Client: How does my starting design, an 82-residue minibinder, sit on its target, a putative 3-methyladenine DNA glycosylase from Actinomycetes?

Target: MNYATAGVAASTVVENRDVTIERLHRAEPVDAARIVLGSTLVVGDVRIRIVEVEAYGGEKDGPWPDPASHSYRGRTPRNEVMFGPAGHLYVYRSYGMHFCMNVSYGPVGVAGGVLLRAGEVLDGCATVQARRPRVTRPAEWARGPGNLGSATGVTLAENGAALFESDSPVRLEVAESDGWVSGPRVGVSTAADRPWRFWIPESPAVSAYRRSPRAMSADEQMG

Starting design: MDKSQMIEVLKEFMTKYGYEGADNPEVLEEHADELHSASGLNKEEFKKKLKEAKEDMLAETKDPEQREETIKFFDNLFKKLD

Here is the predicted structure of the unmutated complex.
């Protein structure tokens, strides 16, 4: 029941939030995705282990040009969080129907985001079930970026939240995972050869696209 | 309604607004599954979600011609659900 209590993880209080923010500040897309994968997203009483992510780069003339990124053509009021300090939540409304969450990375002025695609609900199951009454299998509660947004109850109100501040409404507790694989991003037609999607293969919460053997890339054995 | 109707509407929406993956069946299936989880097979709940999407798009669209085009586009989508 309380196996995942912060009491045991409190010994990782040694991890200074400034160190974590600095890691994300210095991260390139793949590094940022690996930092976020396996971490716990905390929103109120809901705790979710992130088991699938995608890295997104930035502007055409930047260090990580990415035609699939919202930021490729430049900064807008909508995507401004991607260009801001690392370790902030970028929330956008997908097709007006779902909220999708990203973690910013890279230096200020350089766009970067790690999309949170799927998670395992660790705590707050009653809260999540109330938000997702039609979903009867816990592994499916946060399977997919829109479902993950719905499970947490995050909206645009949380856009820009500082993920590593103790009083933030949305927090991220970094925990590295050794058991990951990588492959192509879902729905990316340009730059589709980039293995910038990362997942924990044993997790039942990983999206259905992720479970295809064809999704594995040549560098899947990096971890 | 059924999931194939959701996929058809989603594909048309994604094509109209230039979203990546509009021609990728796996992407469409993922998005349709997420919408199905949110609205079920209840046509009226799905229409409600589309109305919210229309309002969100119009809130970001200031040009009168683009606003009219958006209204016509969503009106056509609603007709396909009848």
């Amino acid at each position: 029941m309380n196996y995942a209590t912060a009491g045991v993880a409190a010994s990782t209080v040694v991890e200074n939030r400034d160190v974590t923010i600095e890691r994300l500040h210095r991260a390139e897309p793949v590094d940022a995705a690996r930092i976020v994968l396996g971490s716990t997203l905390v929103v109120g009483d809901v705790r979710i282990r992130i088991v699938e992510v995608e890295a997104y780069g930035g502007e055409k003339d930047g260090p990580w040009p990415d035609p699939a990124s919202h930021s490729y053509r430049g900064r807008t009021p909508r995507n401004e969080v991607m260009f801001g300090p690392a370790g902030h939540l970028y929330v956008y409304r997908s097709y007006g129907m779902h909220f999708c969450m990203n973690v910013s990375y890279g230096p200020v002025g350089v766009a970067g985001g790690v999309l949170l695609r799927a998670g395992e609900v660790l705590d707050g199951c009653a809260t999540v079930q109330a938000r997702r009454p039609r979903v009867t299998r816990p592994a499916e509660w946060a399977r997919g970026p829109g479902n993950l947004g719905s499970a947490t109850g995050v909206t645009l109100a949380e856009n820009g939240a500082a993920l590593f501040e103790s009083d933030s409404p949305v927090r991220l507790e970094v925990a590295e995972s050794d058991g990951w694989v990588s492959g192509p991003r879902v729905g990316v037609s340009t730059a589709a050869d980039r293995p910038w999607r990362f997942w924990i293969p044993e997790s039942p919460a990983v999206s259905a696209y992720r479970r295809s053997p064809r999704a594995m890339s040549a560098d899947e054995q990096m971890g | 309604m059924d999931k194939s109707q959701m996929i058809e509407v989603l594909k048309e929406f994604m094509t109209k607004y230039g979203y990546e993956g509009a021609d990728n069946p796996e992407v469409l299936e993922e998005h349709a599954d997420e919408l199905h989880s949110a609205s079920g097979l209840n046509k009226e709940e799905f229409k409600k979600k589309l109305k919210e999407a229309k309002e969100d798009m119009l809130a970001e669209t200031k040009d009168p011609e683009q606003r009219e085009e958006t209204i016509k586009f969503f009106d056509n989508l609603f007709k396909k659900l009848d």

Consultant: It has no reliable placement, so no contacts can be assigned to it. All structures here are modeled, and every effect on binding is a prediction, not a measurement.

Client: With that as the parent sequence, what do H31I, E34Q and S37V in helix 2 do?

Consultant: Computed binding goes down. The helix loses a negative charge and becomes more hydrophobic, but neither version docks convincingly, so contacts offer no explanation.

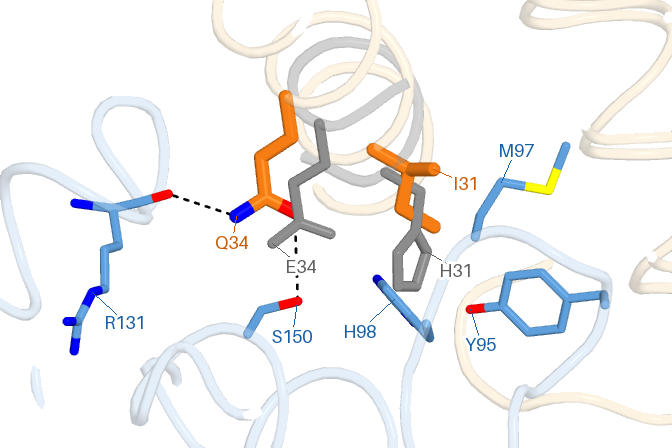
E34Q and H31I, with the old binder laid onto the new pose: old side chains gray, new ones orange, and target residues, including Tyr95, Met97 and His98, blue. Dashes in these pictures mark polar contacts in a single prediction; the text follows the consensus of the predictions, so the two can differ.

Client: What about M14Y, E30P and A53M, in helices 1, 2 and 3 respectively?

Consultant: That mutant is a poorer predicted binder, still without a settled position. Proline may disturb helix 2, though its effect can't be separated from the others.

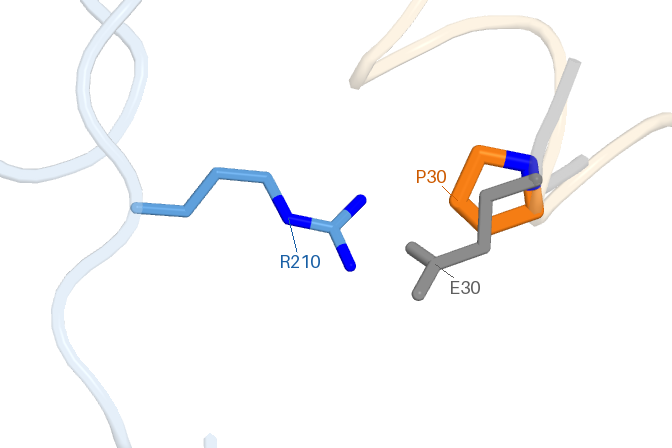
E30P near target Arg210, with the old binder overlaid on the new pose.

Client: And F13N alone, in helix 1?

Consultant: It lowers computed binding. An aromatic ring gives way to a small amide, but placement stays too uncertain to say why that hurts.

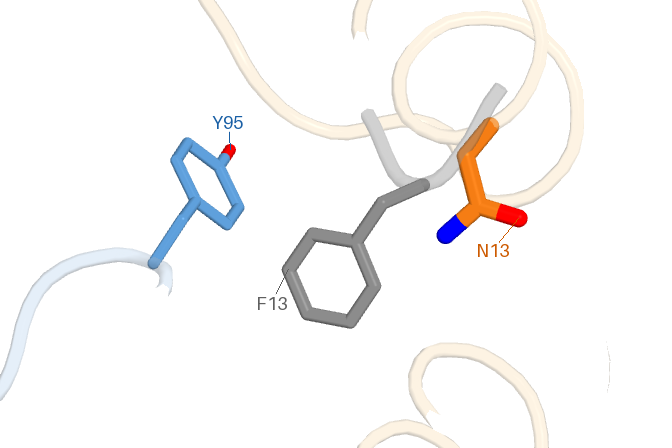
F13N beside target Tyr95.

Client: Suppose E30A and E34T in helix 2 come with E60Y in helix 3.

Consultant: You get a poorer predicted binder. Three acidic side chains disappear, with no dependable interface to show which matters.

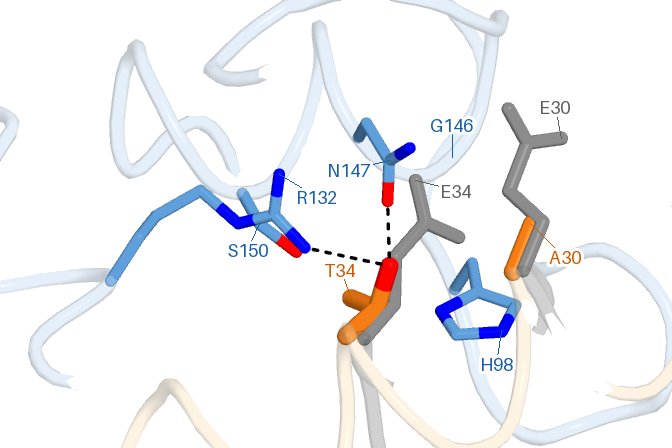
E34T and E30A near target His98, Gly146 and Asn147, with the old binder superimposed on the new pose.

Client: How about E20D in the loop after helix 1, with A38Q in helix 2?

Consultant: Computed binding is about level, so the parent sequence stays. A defined pose does appear: binder Asp20 hydrogen-bonds to target Ser189, while Gln38 bonds to target Ser150 and the Gly146 backbone, and through its own backbone to Arg134. Plausible contacts alone don't guarantee a gain.

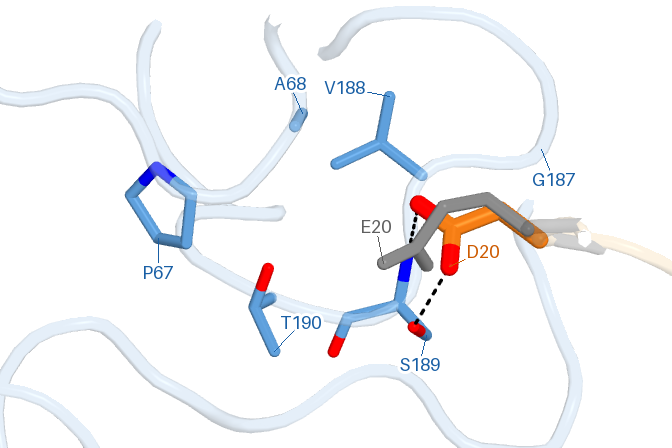
E20D with target Gly187, Ser189 and Thr190.

Client: What does F13D do in helix 1?

Consultant: Computed binding goes down, as with asparagine. A short, charged side chain replaces the ring, but neither version has a trustworthy placement to explain the drop.

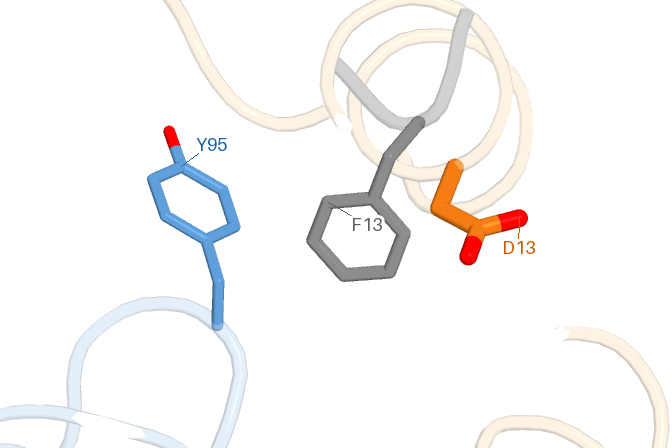
F13D beside target Tyr95.

Client: What happens with L10I, S37A and K49R?

Consultant: Computed binding goes up, and this becomes the parent sequence. The binder now sits in a definite place. Ile10 in helix 1 rests against target Tyr95, Ala37 in helix 2 grazes target Arg132, Arg134, Val135 and Asn147, and Arg49 in helix 3 hydrogen-bonds to the target's Met97 backbone. No single mutation can take the credit.

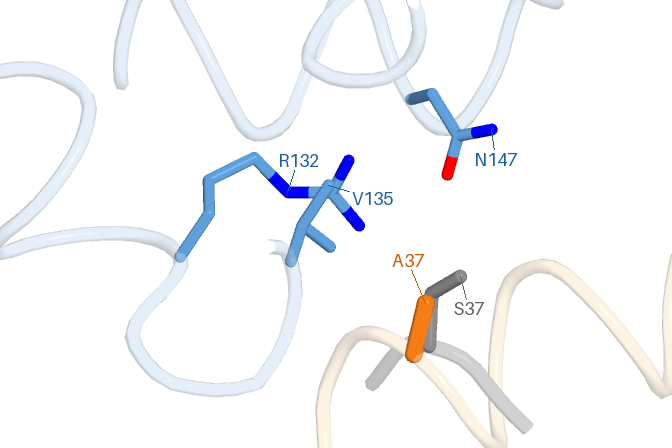
S37A with target Arg132, Val135 and Asn147.

Client: From there, what about I10V, Y19F in the loop and P25I in helix 2?

Consultant: The mutant is a poorer predicted binder, and its placement becomes uncertain. In the parent sequence, Ile10 and Tyr19 lie against target Tyr95, Tyr19 hydrogen-bonds to target Arg78, and Pro25 skims target Pro213. A methyl group, a hydroxyl and a backbone restraint vanish together, leaving the cause open.

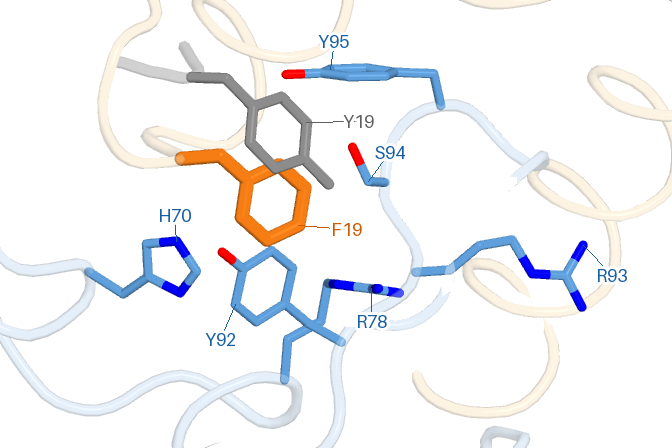
Y19F near target Arg78 and Tyr95.

Client: What do Y19W and E34M give?

Consultant: A poorer predicted binder, with no clear docking. In the parent sequence, Glu34 lies against target His98, Gly146 and Asn147 and hydrogen-bonds to the Gly146 backbone. Methionine may suit that polar site badly, although tryptophan's bulk where Tyr19 meets target Arg78 and Tyr95 could also be responsible.

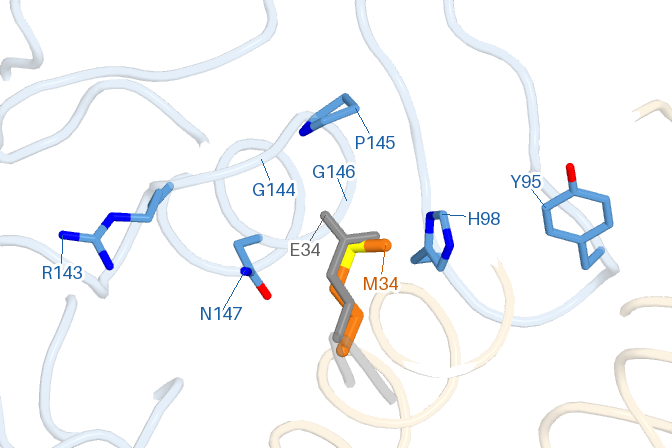
E34M with target His98, Gly146 and Asn147.

Client: And A38D by itself?

Consultant: It makes a better predicted binder and is kept. Binder Ala38 offers only a backbone hydrogen bond to target Arg134. Aspartate adds hydrogen bonds to target His98 and Ser150 and a salt bridge to Arg132. Charge may be what the earlier glutamine lacks, though that mutant differs elsewhere too. Meanwhile, binder Glu34 trades its His98 contact for a bond to the target's Asn147 backbone.

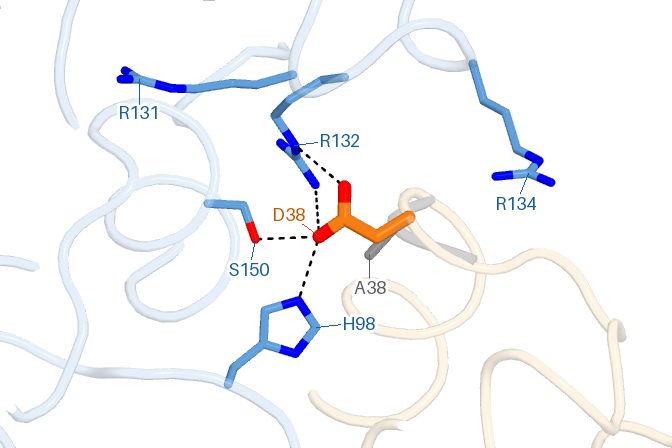
A38D among target His98, Arg132, Arg134 and Ser150.

Client: How about A53N in helix 3?

Consultant: Computed binding barely moves, and alanine stays. Both side chains lean on target Arg93 and Gly96. Asparagine adds a hydrogen bond to the Gly96 backbone, which may only repay the cost of shedding water.

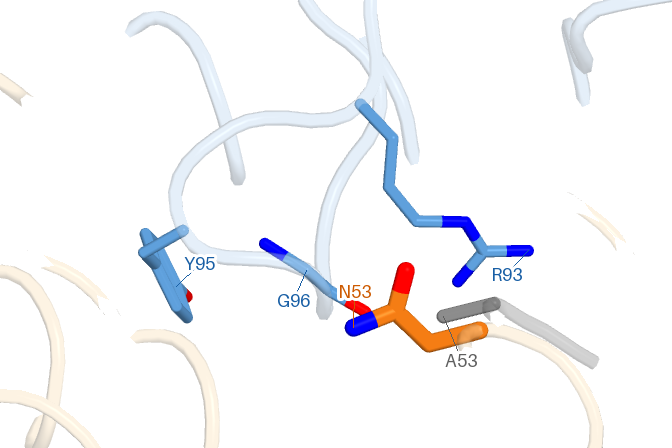
A53N near target Arg93, Tyr95 and Gly96.

Client: What about Y19E, with K48Q in helix 3?

Consultant: Computed binding goes up, so both join the parent sequence. Binder Tyr19 contacts target Tyr95 and bonds to Arg78 and the Arg93 backbone; Glu19 bonds to the Tyr95 backbone instead. Position 48 makes no lasting target contact either way, which points toward Glu19 without proving it.

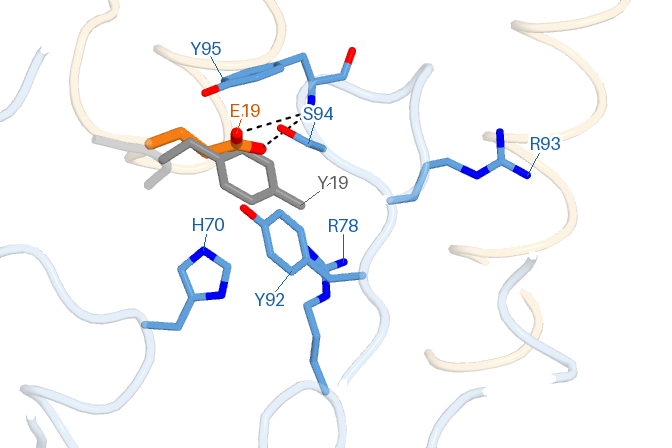
Y19E with target Arg78, Ser94 and Tyr95.

Client: What does F13N do in this parent sequence?

Consultant: Here it gives a better predicted binder and is carried forward. Binder Phe13 rests on target Tyr95 and Gly96; Asn13 keeps the Tyr95 contact and hydrogen-bonds to its backbone. Binder Tyr17 also settles onto Tyr95 and Gly96, and Glu19 gains a bond to target Ser94. Since the same mutation hurts the starting design, its benefit probably depends on the surrounding interface.

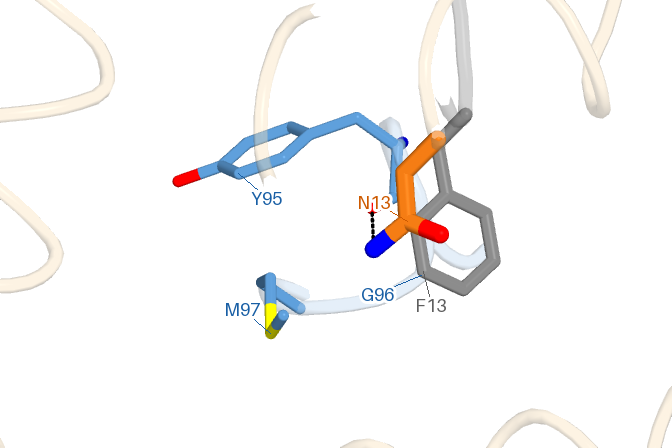
F13N with target Tyr95, Gly96 and Met97.

Client: How do A53S and D56E, both in helix 3, fare?

Consultant: Computed binding goes down sharply. Ser53 replaces alanine's contact with target Gly96 by a hydrogen bond to its backbone. Glu56 keeps the salt bridge to target Arg93 but loses touch with Leu156. Elsewhere, binder Asn13 loses its bond to target Tyr95, and Glu19 its packing there. Those losses may outweigh new contacts from binder Asn24 to target Gly187 and from Leu35 to Tyr95.

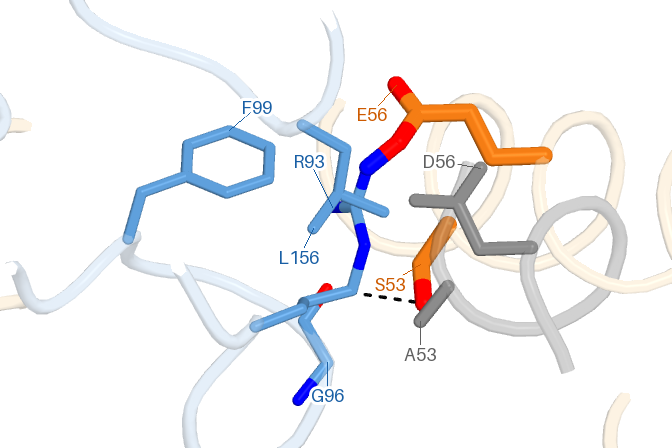
D56E and A53S near target Arg93, Gly96 and Leu156.

Client: And D56E with V9I in helix 1?

Consultant: That is a poorer predicted binder, which the contacts don't explain. Either residue at position 9 just brushes target Met97, Glu56 retains target Arg93 and Leu156, and binder Glu52 even gains a salt bridge to Arg93. D56E is common to both declines, but never appears alone.

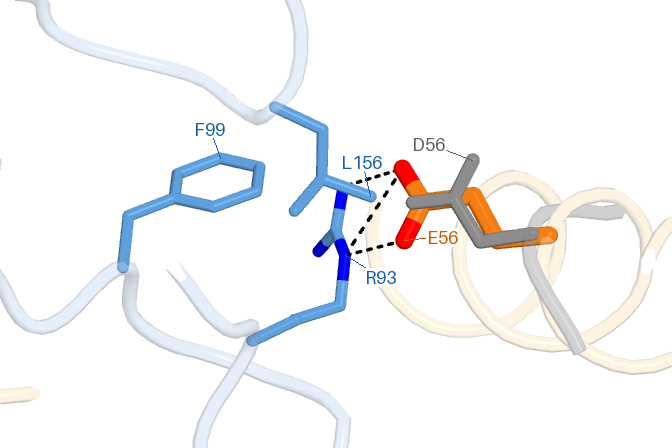
D56E with target Arg93, Phe99 and Leu156.

Client: Which design is best overall?

Consultant: The one carrying L10I, F13N, Y19E, S37A, A38D, K48Q and K49R, a far better predicted binder than the start, with a well-defined modeled interface.

Final design: MDKSQMIEVIKENMTKYGEEGADNPEVLEEHADELHADSGLNKEEFKQRLKEAKEDMLAETKDPEQREETIKFFDNLFKKLD

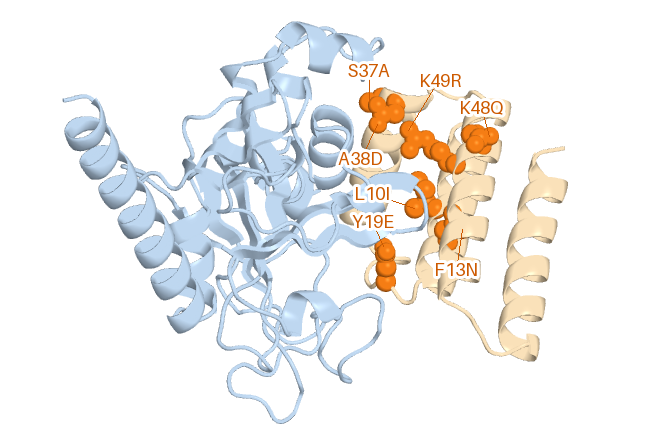
The whole final complex, with the target pale blue, the binder pale orange and side chains that differ from the start as orange spheres.

Client: So what does this target want from a binder?

Consultant: The predictions favor enclosing the target stretch from Ser94 to His98. Binder Ile10, Met14, Tyr17 and His31 surround Tyr95, Leu35 and Leu50 give Met97 hydrophobic partners, and small Ala53 meets Gly96. The binder's polar Asn13, Glu19 and Arg49 hydrogen-bond to that stretch's backbone.

They also favor binder acids facing target arginines: Asp38 with Arg132, Glu30 with Arg117, Glu45 with Arg134, and Asp56 with Arg93. Binder Glu34 bonds to the target backbone at Gly146 and Asn147.

More tentatively, because these mutations come in combinations, they discourage replacing Glu34, lengthening Asp56 or putting proline at position 30. An extra hydrogen bond alone is no assurance of better computed binding.